# Side-chain changes in a minibinder against a DUF4279 domain-containing protein

The surface covered by the binder on this target, a DUF4279 domain-containing protein from Micrococcaceae, consisted mostly of loops, together with the amino terminus and a little strand. The binder was a 76-residue miniprotein of three helices. All complexes described here were modelled, so both the structures and the binding outcomes are predictions, not measurements.

Target sequence: MCQTVLWAINAHSFTERFVAETASRLGVAPQDTELRIKSSRVRSSSRHFELVPNMCNCGSLVGLGPGKKPSDGLDPQTLIAWLHVLPSIAEHVSRIAILNCWSPAEAEIVPRRASGIQVSQLAEQSLRSLPGDSLLTIDYR

Starting binder sequence: NSPDDRFARKIRGQARRAAGRVRALRALLFHLRRMHRIALNRIRARGGPSRAAARLLRVIERLMRETERALRRAAQ

Modelled complex:
Amino acid sequence: MCQTVLWAINAHSFTERFVAETASRLGVAPQDTELRIKSSRVRSSSRHFELVPNMCNCGSLVGLGPGKKPSDGLDPQTLIAWLHVLPSIAEHVSRIAILNCWSPAEAEIVPRRASGIQVSQLAEQSLRSLPGDSLLTIDYR
Amino acid sequence: NSPDDRFARKIRGQARRAAGRVRALRALLFHLRRMHRIALNRIRARGGPSRAAARLLRVIERLMRETERALRRAAQ
């Protein structure tokens, strides 16, 4: 079983341009997934995806804590920059959701905790501090 | 020694620990199906498998078949 970092955005924002720009910037394309975040903070119509360079997100920046170097193939500075520029590559993005969990056993996942920040508050620590079974939403408005 | 060979060994160990437990086998099958999709997508994106990626894909597919058979036996 593996750490799973699950992402969700508005379906209208998940375009070929978003996929191509994300792949160019991060070195890995968003991969569609059957996994779904079950939360009042995430619309049921949202597109869910994973960013998996190396089969799983074990060693991800997400939930890693302070000072440790991630080993899942996603560079921290690059990932944070990508999150800041989402409005320029994904039209109508209002929110991106991030769920940190351990190897889900079924498609619908109910987070144990949920919190939100504005993109102006987003820093590397925001991802590092996201515990297991916890949802973070980042609002762009 | 490759990252894919290490992952293959990890997933084999998880399958051994799940043996004889229906809930663990169902969770394992769900996990293997996700890993299978990710492995195939990586191979497609790279224009073909490395030798290690091919070995990993075969391990995943074998474990999926074994897990499915074990679940069928448990349903009798």

In the starting model, helix 1 of the binder lay against target M1, C2, M55 and C56. Helix 2 ran across target L35, V52, M55 and the loop from P104 to A107, and formed salt bridges with E34 and E50. Helix 3 touched target M55 through L56. Each candidate was built on, and compared with, the working design, meaning the best one found up to that point.

## 1. I38Q

Binder I38, in helix 2, rested on target V52 and M55. Taken alone, the I38Q variant was predicted to bind far less tightly than the working design, and it was set aside. No reliable complex emerged. A polar amide was probably a poor substitute for a branched hydrocarbon against these two nonpolar side chains.

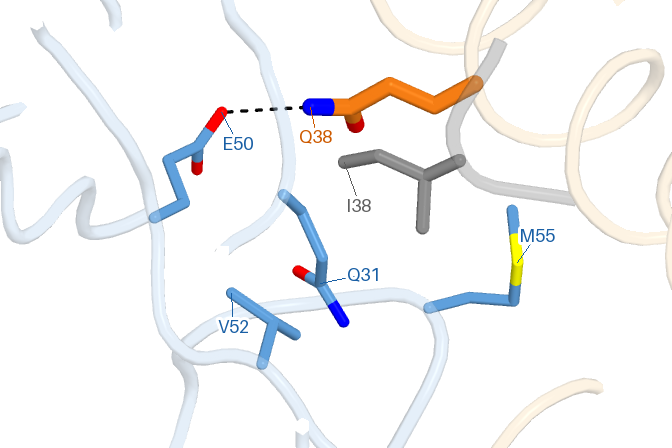
I38Q beside target Q31, E50, V52 and M55, with the old side chain gray, the new one orange and target residues blue. These views use one predicted model apiece and draw its polar contacts as dashes; only those that persist from model to model count as bonds in the text.

## 2. D4I

Binder D4, near the start of helix 1, only grazed target M55. Modelling D4I suggested much poorer binding, and the change was not kept. The candidate had no dependable placement on the target, a result that so faint a contact does not explain. Aspartate often stabilizes the first turn of a helix, and that role may have been lost.

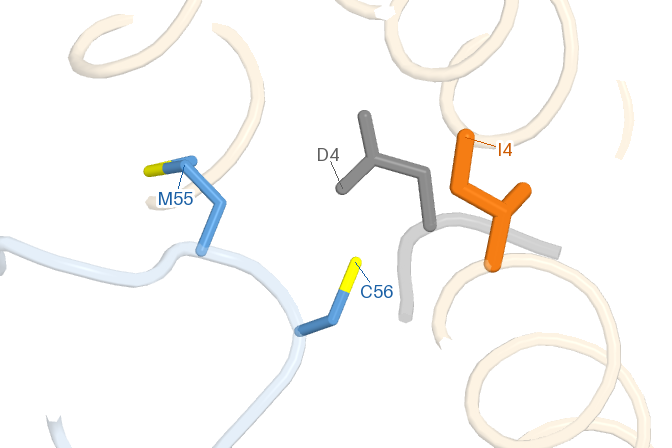
D4I with target M55 and C56.

## 3. A27R

Binder A27, in helix 2, scarcely reached target M1 and A105. When A27R was applied, predicted binding went up, and the candidate became the working design. Arginine packed against both target residues, which suggested that its long side chain filled a gap that alanine had left open.

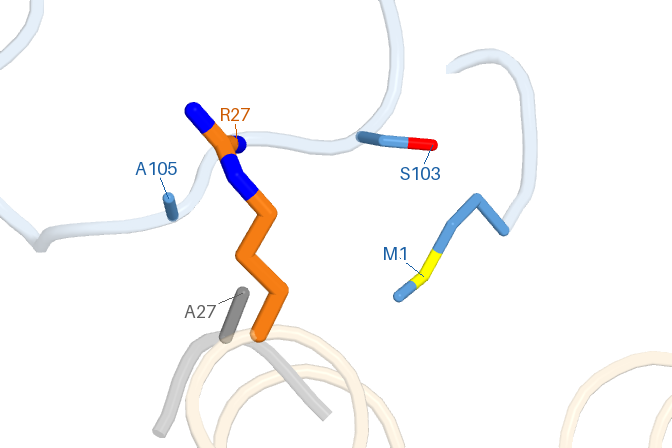
A27R with target M1, S103 and A105.

## 4. L28F

The next change was L28F, at a helix 2 leucine that lay against target M1. Relative to the working design, the computed affinity was neither clearly raised nor lowered, and leucine was retained. Phenylalanine made the same contact with M1, so the larger ring apparently fitted without finding anything further to grip.

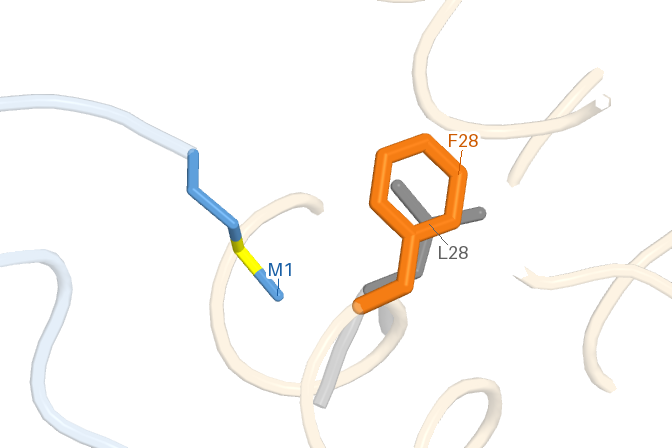
L28F with target M1.

## 5. K10Q+R34Y+M35Y

Binder K10, in helix 1, brushed target M1, C2 and C58. In helix 2, R34 packed on target L35 and formed a salt bridge with E50, while M35 lay on target M55. Under K10Q+R34Y+M35Y, predicted binding deteriorated sharply, and the set was discarded. The complex could not be modelled with confidence. Loss of the salt bridge and crowding by two adjacent rings were both plausible causes, but the three changes could not be separated.

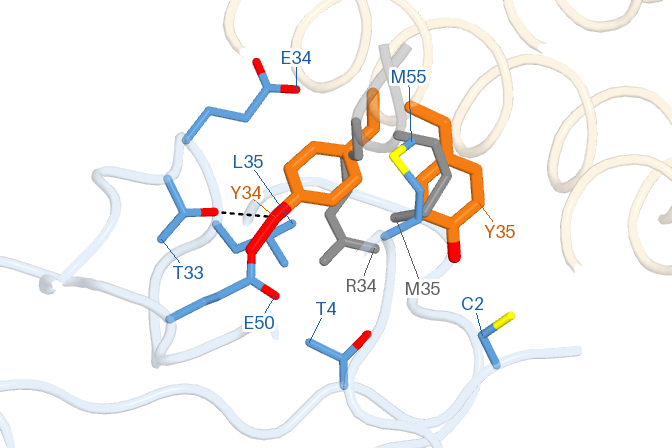
R34Y and M35Y among target residues including L35, E50 and M55.

## 6. N41I

Binder N41, in helix 2, sat against target Q31. With N41I introduced, the predicted affinity fell, and asparagine stayed. Isoleucine still touched Q31, and binder R42 gained a contact with target N54. The likely drawback was chemical, since a hydrocarbon cannot offer hydrogen bonds to the amide of a glutamine.

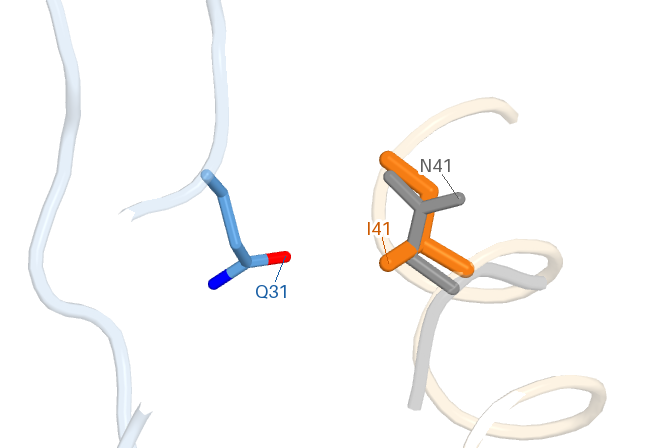
N41I with target Q31.

## 7. R46P

Binder R46, at the end of helix 2, made only glancing contact with target P53. On its own, the R46P variant was expected to bind about as tightly as the working design, and it was not adopted. Proline had no persistent contact with the target. The arginine had evidently contributed little, and proline was probably tolerated because the helix was already ending.

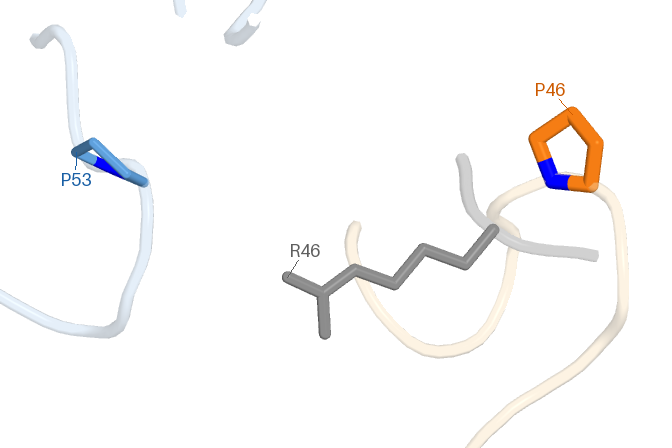
R46P with target P53.

## 8. A39E

Binder A39, in helix 2, packed against target M55. The calculation for A39E pointed to far poorer binding, so alanine was kept. No convincing bound arrangement was found. Glutamate presumably brought both bulk and charge into a close, nonpolar contact that had suited a methyl group.

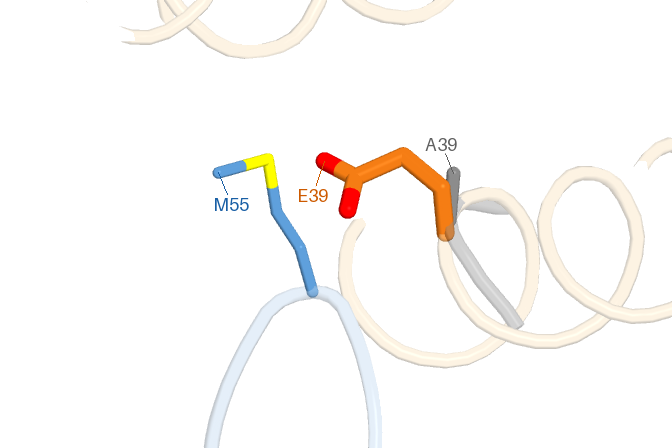
A39E with target M55.

## 9. R34F

This candidate changed only binder R34, the helix 2 residue that lay on target L35 and paired with E50. Once R34F was applied, predicted binding went down steeply, and the change was rejected. The model gave no trustworthy complex. A ring might pack on leucine but could not balance the charge of E50, a shortcoming shared by the tyrosine in candidate 5.

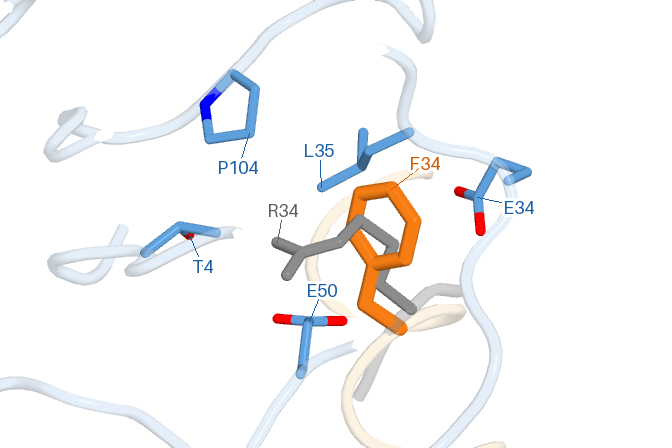
R34F laid onto the earlier design's pose, with target T4, E34, L35, E50 and P104.

## 10. R27A+H31E+R37K

Three helix 2 residues were replaced together in R27A+H31E+R37K. Binder R27 had packed on target M1 and A105, H31 had packed on M1 and C2, and R37 had formed a salt bridge with E34. The computed affinity was greatly lowered, and none of the changes was carried forward. The binder's position became uncertain. Reversing A27R probably cost something, but the charge placed beside M1 and C2, or lysine's shorter reach toward E34, could also have mattered.

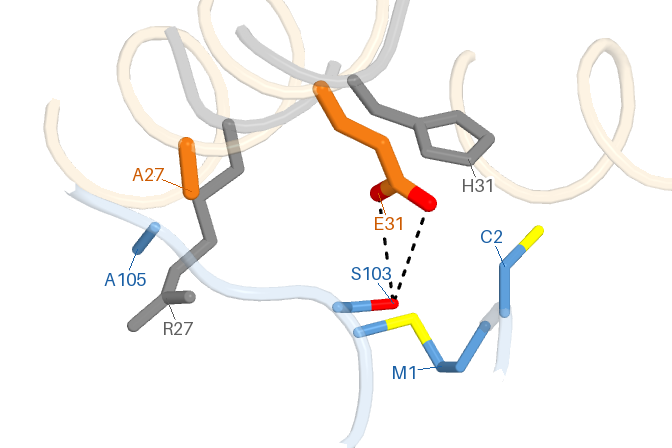
H31E and R27A with target M1, C2, S103 and A105.

## 11. M35K

Binder M35, in helix 2, lay against target M55. For M35K, predicted binding improved, and this candidate became the working design. Lysine preserved the packing on M55 and added a hydrogen bond to its backbone, while binder P3 came into contact with target N54. Lysine seemed to serve two purposes, its hydrocarbon stem standing in for methionine and its amino tip supplying a donor.

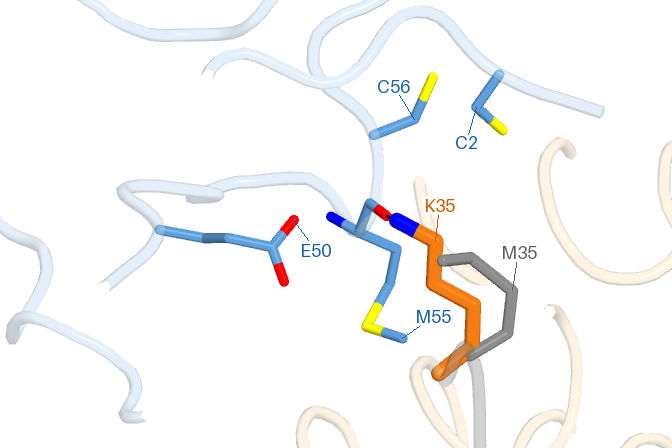
M35K with target C2, E50, M55 and C56.

## 12. R27L

In the working design, binder R27 now packed on target A105 and hydrogen-bonded to the backbone of S103. With R27L in place, the modelled affinity fell, and arginine was retained. Leucine touched target M1 and A105, and binder L28 packed on M1, but the hydrogen bond was gone. Since both alanine and leucine had ranked below arginine, the position appeared to favor length and a polar tip.

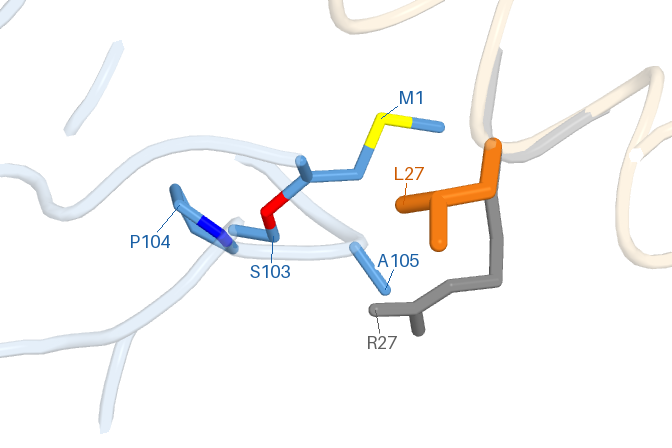
R27L with target M1, S103, P104 and A105.

## 13. R42L

Binder R42, late in helix 2, lay along target M55. By itself, R42L was predicted to weaken binding severely, and it was dropped. The candidate did not settle into a credible complex. Leucine would ordinarily suit a methionine neighbor, so the result hinted that arginine's length or charge mattered beyond the visible packing.

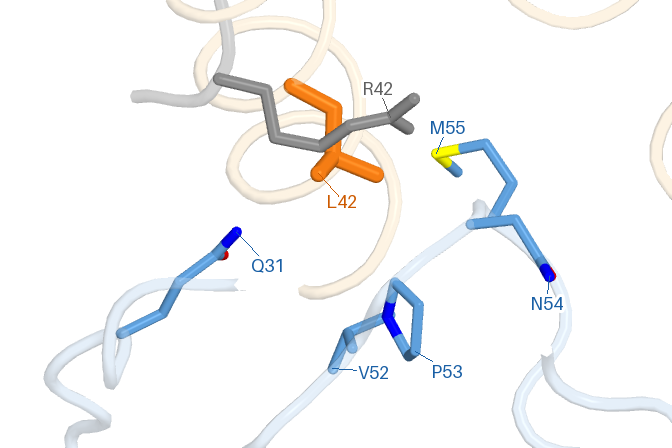
R42L with target Q31, V52, P53, N54 and M55.

## 14. F30M+N41L+R42E

Within helix 2, binder F30 covered target L35, P104, A105 and E106, N41 now hydrogen-bonded to Q31, and R42 rested on M55. Modelling F30M+N41L+R42E indicated much poorer binding, and the working design stood. No secure placement was obtained. The set removed a broad aromatic face and an amide and reversed a charge. Single changes at 41 and 42 had already been unfavorable, so the effect of F30M remained unknown.

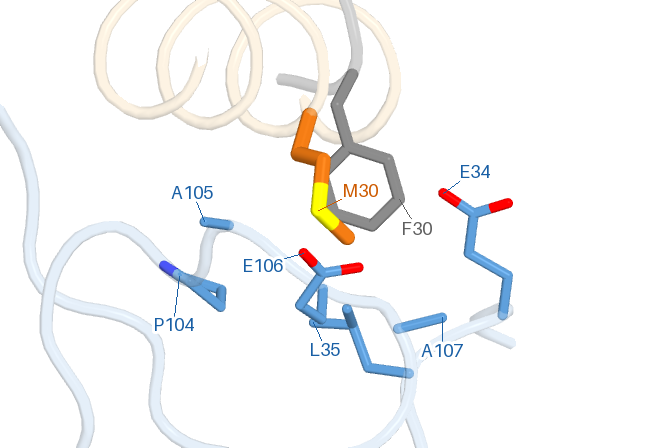
F30M with target E34, L35 and P104 to A107.

## 15. R34L

Binder R34 still lay on target L35 and formed its salt bridge with E50. When R34L was applied, expected binding dropped a long way, and arginine again stayed. Leucine kept the L35 contact but lost the salt bridge. Elsewhere, binder F7 left target C2, and the hydrogen bonds from Q14 to M1 and from N41 to Q31 disappeared. The charge pair therefore seemed to help hold the whole binder in register, consistent with the aromatic replacements.

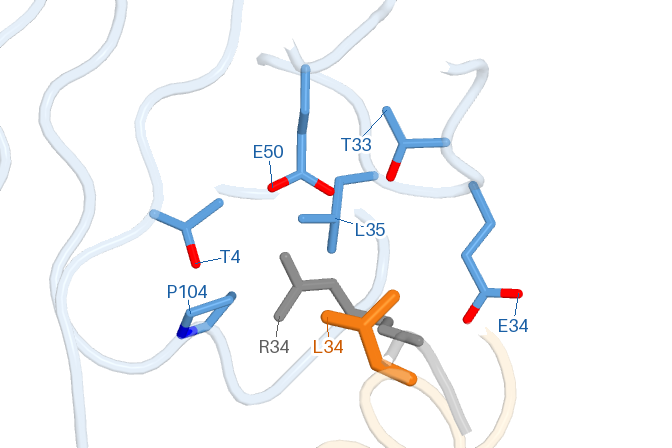
R34L among target residues including E34, L35, E50 and P104.

## 16. R42M

The change R42M returned to the binder arginine that packed on target M55. Relative to the working design, the predicted affinity was much lower, and the candidate was set aside. Its bound position could not be established. Methionine is long and flexible, yet it fared poorly, as leucine had. Arginine's positively charged head may have been the missing feature, although the contacts revealed no partner for it.

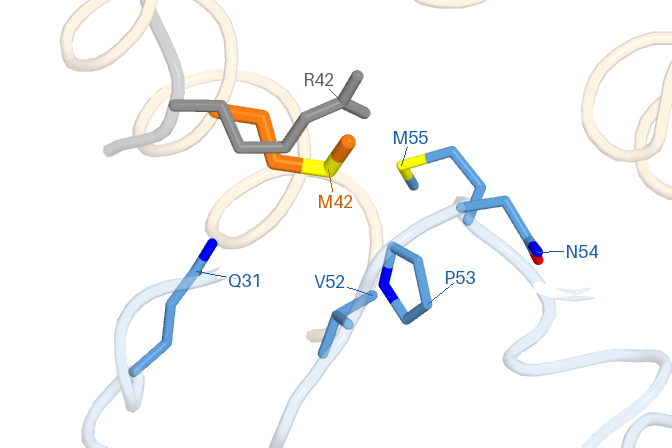
R42M with target Q31, V52, P53, N54 and M55.

## 17. Q14L

Binder Q14, in helix 1, packed on target M1 and hydrogen-bonded to its backbone. For Q14L, computed binding deteriorated greatly, and glutamine was kept. Leucine hardly reached M1, and binder F7 lost its contact with target C2. The amide had probably secured the target's amino terminus against helix 1 in a way that a nonpolar side chain could not.

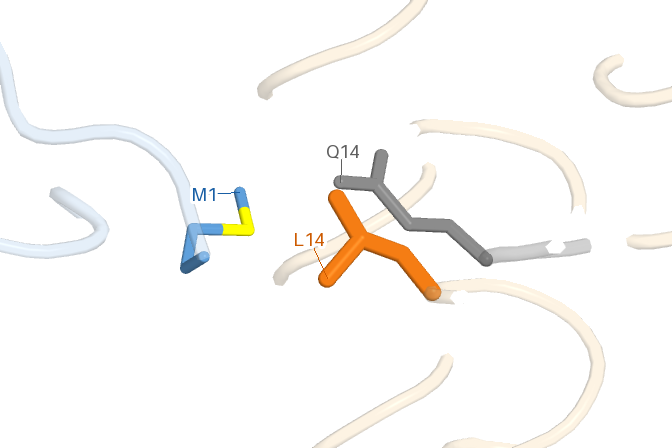
Q14L with target M1.

## 18. L25E+L28F+H31F

In helix 2, binder L25 had no lasting target contact, L28 now only skimmed target M1, and H31 packed on M1 and C2. With L25E+L28F+H31F introduced, the predicted affinity rose, and all three changes entered the working design. E25 stayed clear of the target, F28 skimmed M1, and F31 packed on M1 and C2. Binder R27 also regained contact with target M1, and R34 reached P104.

A more hydrophobic ring at 31 may have suited the two sulfur-containing target residues, and L28F had made little difference in an earlier background. However, neither H31F nor L25E was tested alone, so the gain could be assigned only to the set.

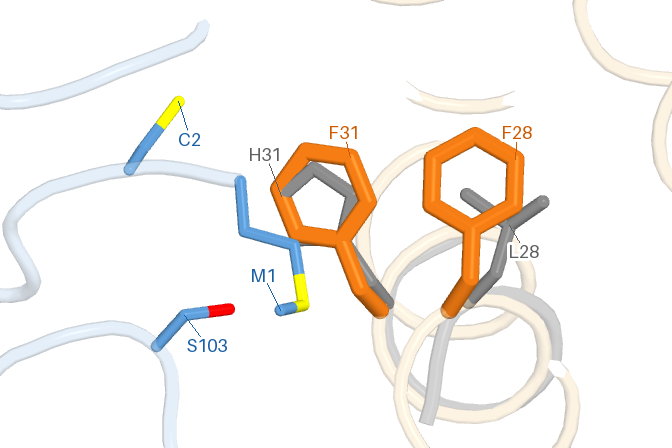
H31F and L28F with target M1, C2 and S103.

## 19. F7E+K10R+K35D

In helix 1, binder F7 packed on target C2, M55 and C56, while K10 lightly touched M1, C2, C56 and C58. In helix 2, K35 packed on M55 and hydrogen-bonded to its backbone. Taken together, F7E+K10R+K35D was predicted to bind far less tightly, and it was not retained. No well-defined complex resulted. Two carboxylates had replaced a nonpolar ring and a hydrogen-bond donor, which seemed more disruptive than the conservative K10R, though the individual effects were unresolved.

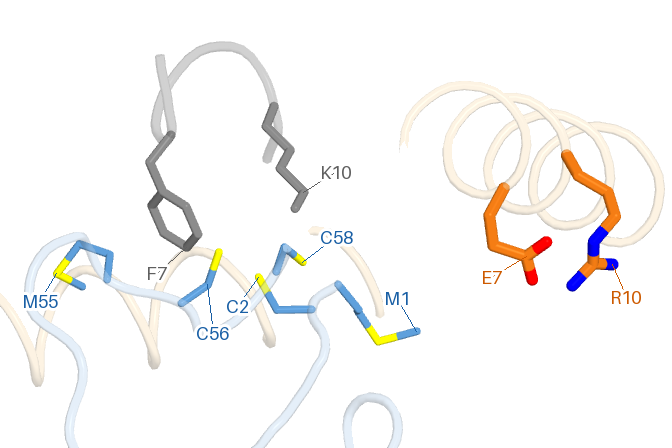
F7E and K10R laid onto the earlier design's pose, with target M1, C2, M55, C56 and C58.

## The resulting design and what the target favored

The best design overall was candidate 18, which differed from the start by L25E+A27R+L28F+H31F+M35K, all in helix 2. It was predicted to bind far better than the starting design, and its interface was modelled with confidence.

Final binder sequence: NSPDDRFARKIRGQARRAAGRVRAERRFLFFLRRKHRIALNRIRARGGPSRAAARLLRVIERLMRETERALRRAAQ

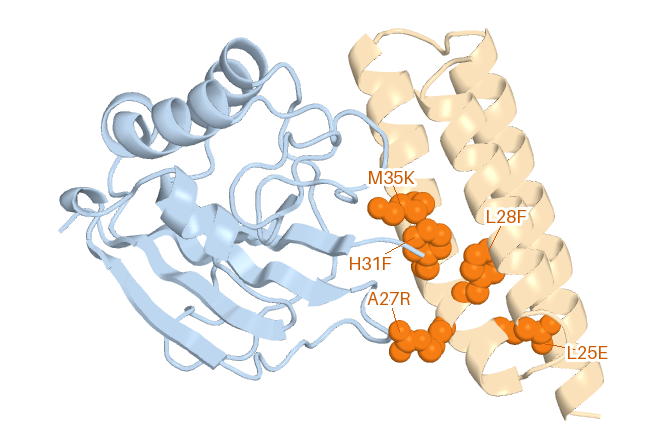
The whole final complex, with the target pale blue, the binder pale orange and side chains that differ from the start shown as orange spheres.

The predictions favored close nonpolar packing around target M55, with a small alanine at binder position 39 and a hydrophobic isoleucine at 38. Phenylalanines at 7 and 31 covered the region of target M1, C2 and C56, and another at 30 covered L35 and the P104 loop, although none of these three positions was varied alone.

Around that packing, the models favored polar side chains with specific partners. These were binder R34 for target E50, N41 for Q31, and Q14, R27 and K35 for the backbone of M1, S103 and M55, respectively. Binder R37 paired with target E34 but was changed only in combination. R42 and D4 were also preferred over their replacements, for reasons the contacts left unclear, whereas positions 28 and 46 tolerated the substitutions tried.

The predictions argued against placing an acidic residue beside target M55, making position 38 polar, or exchanging the polar residues at 14, 27, 34, 41 and 42 for hydrophobic ones, even where the neighboring target side chain was itself nonpolar.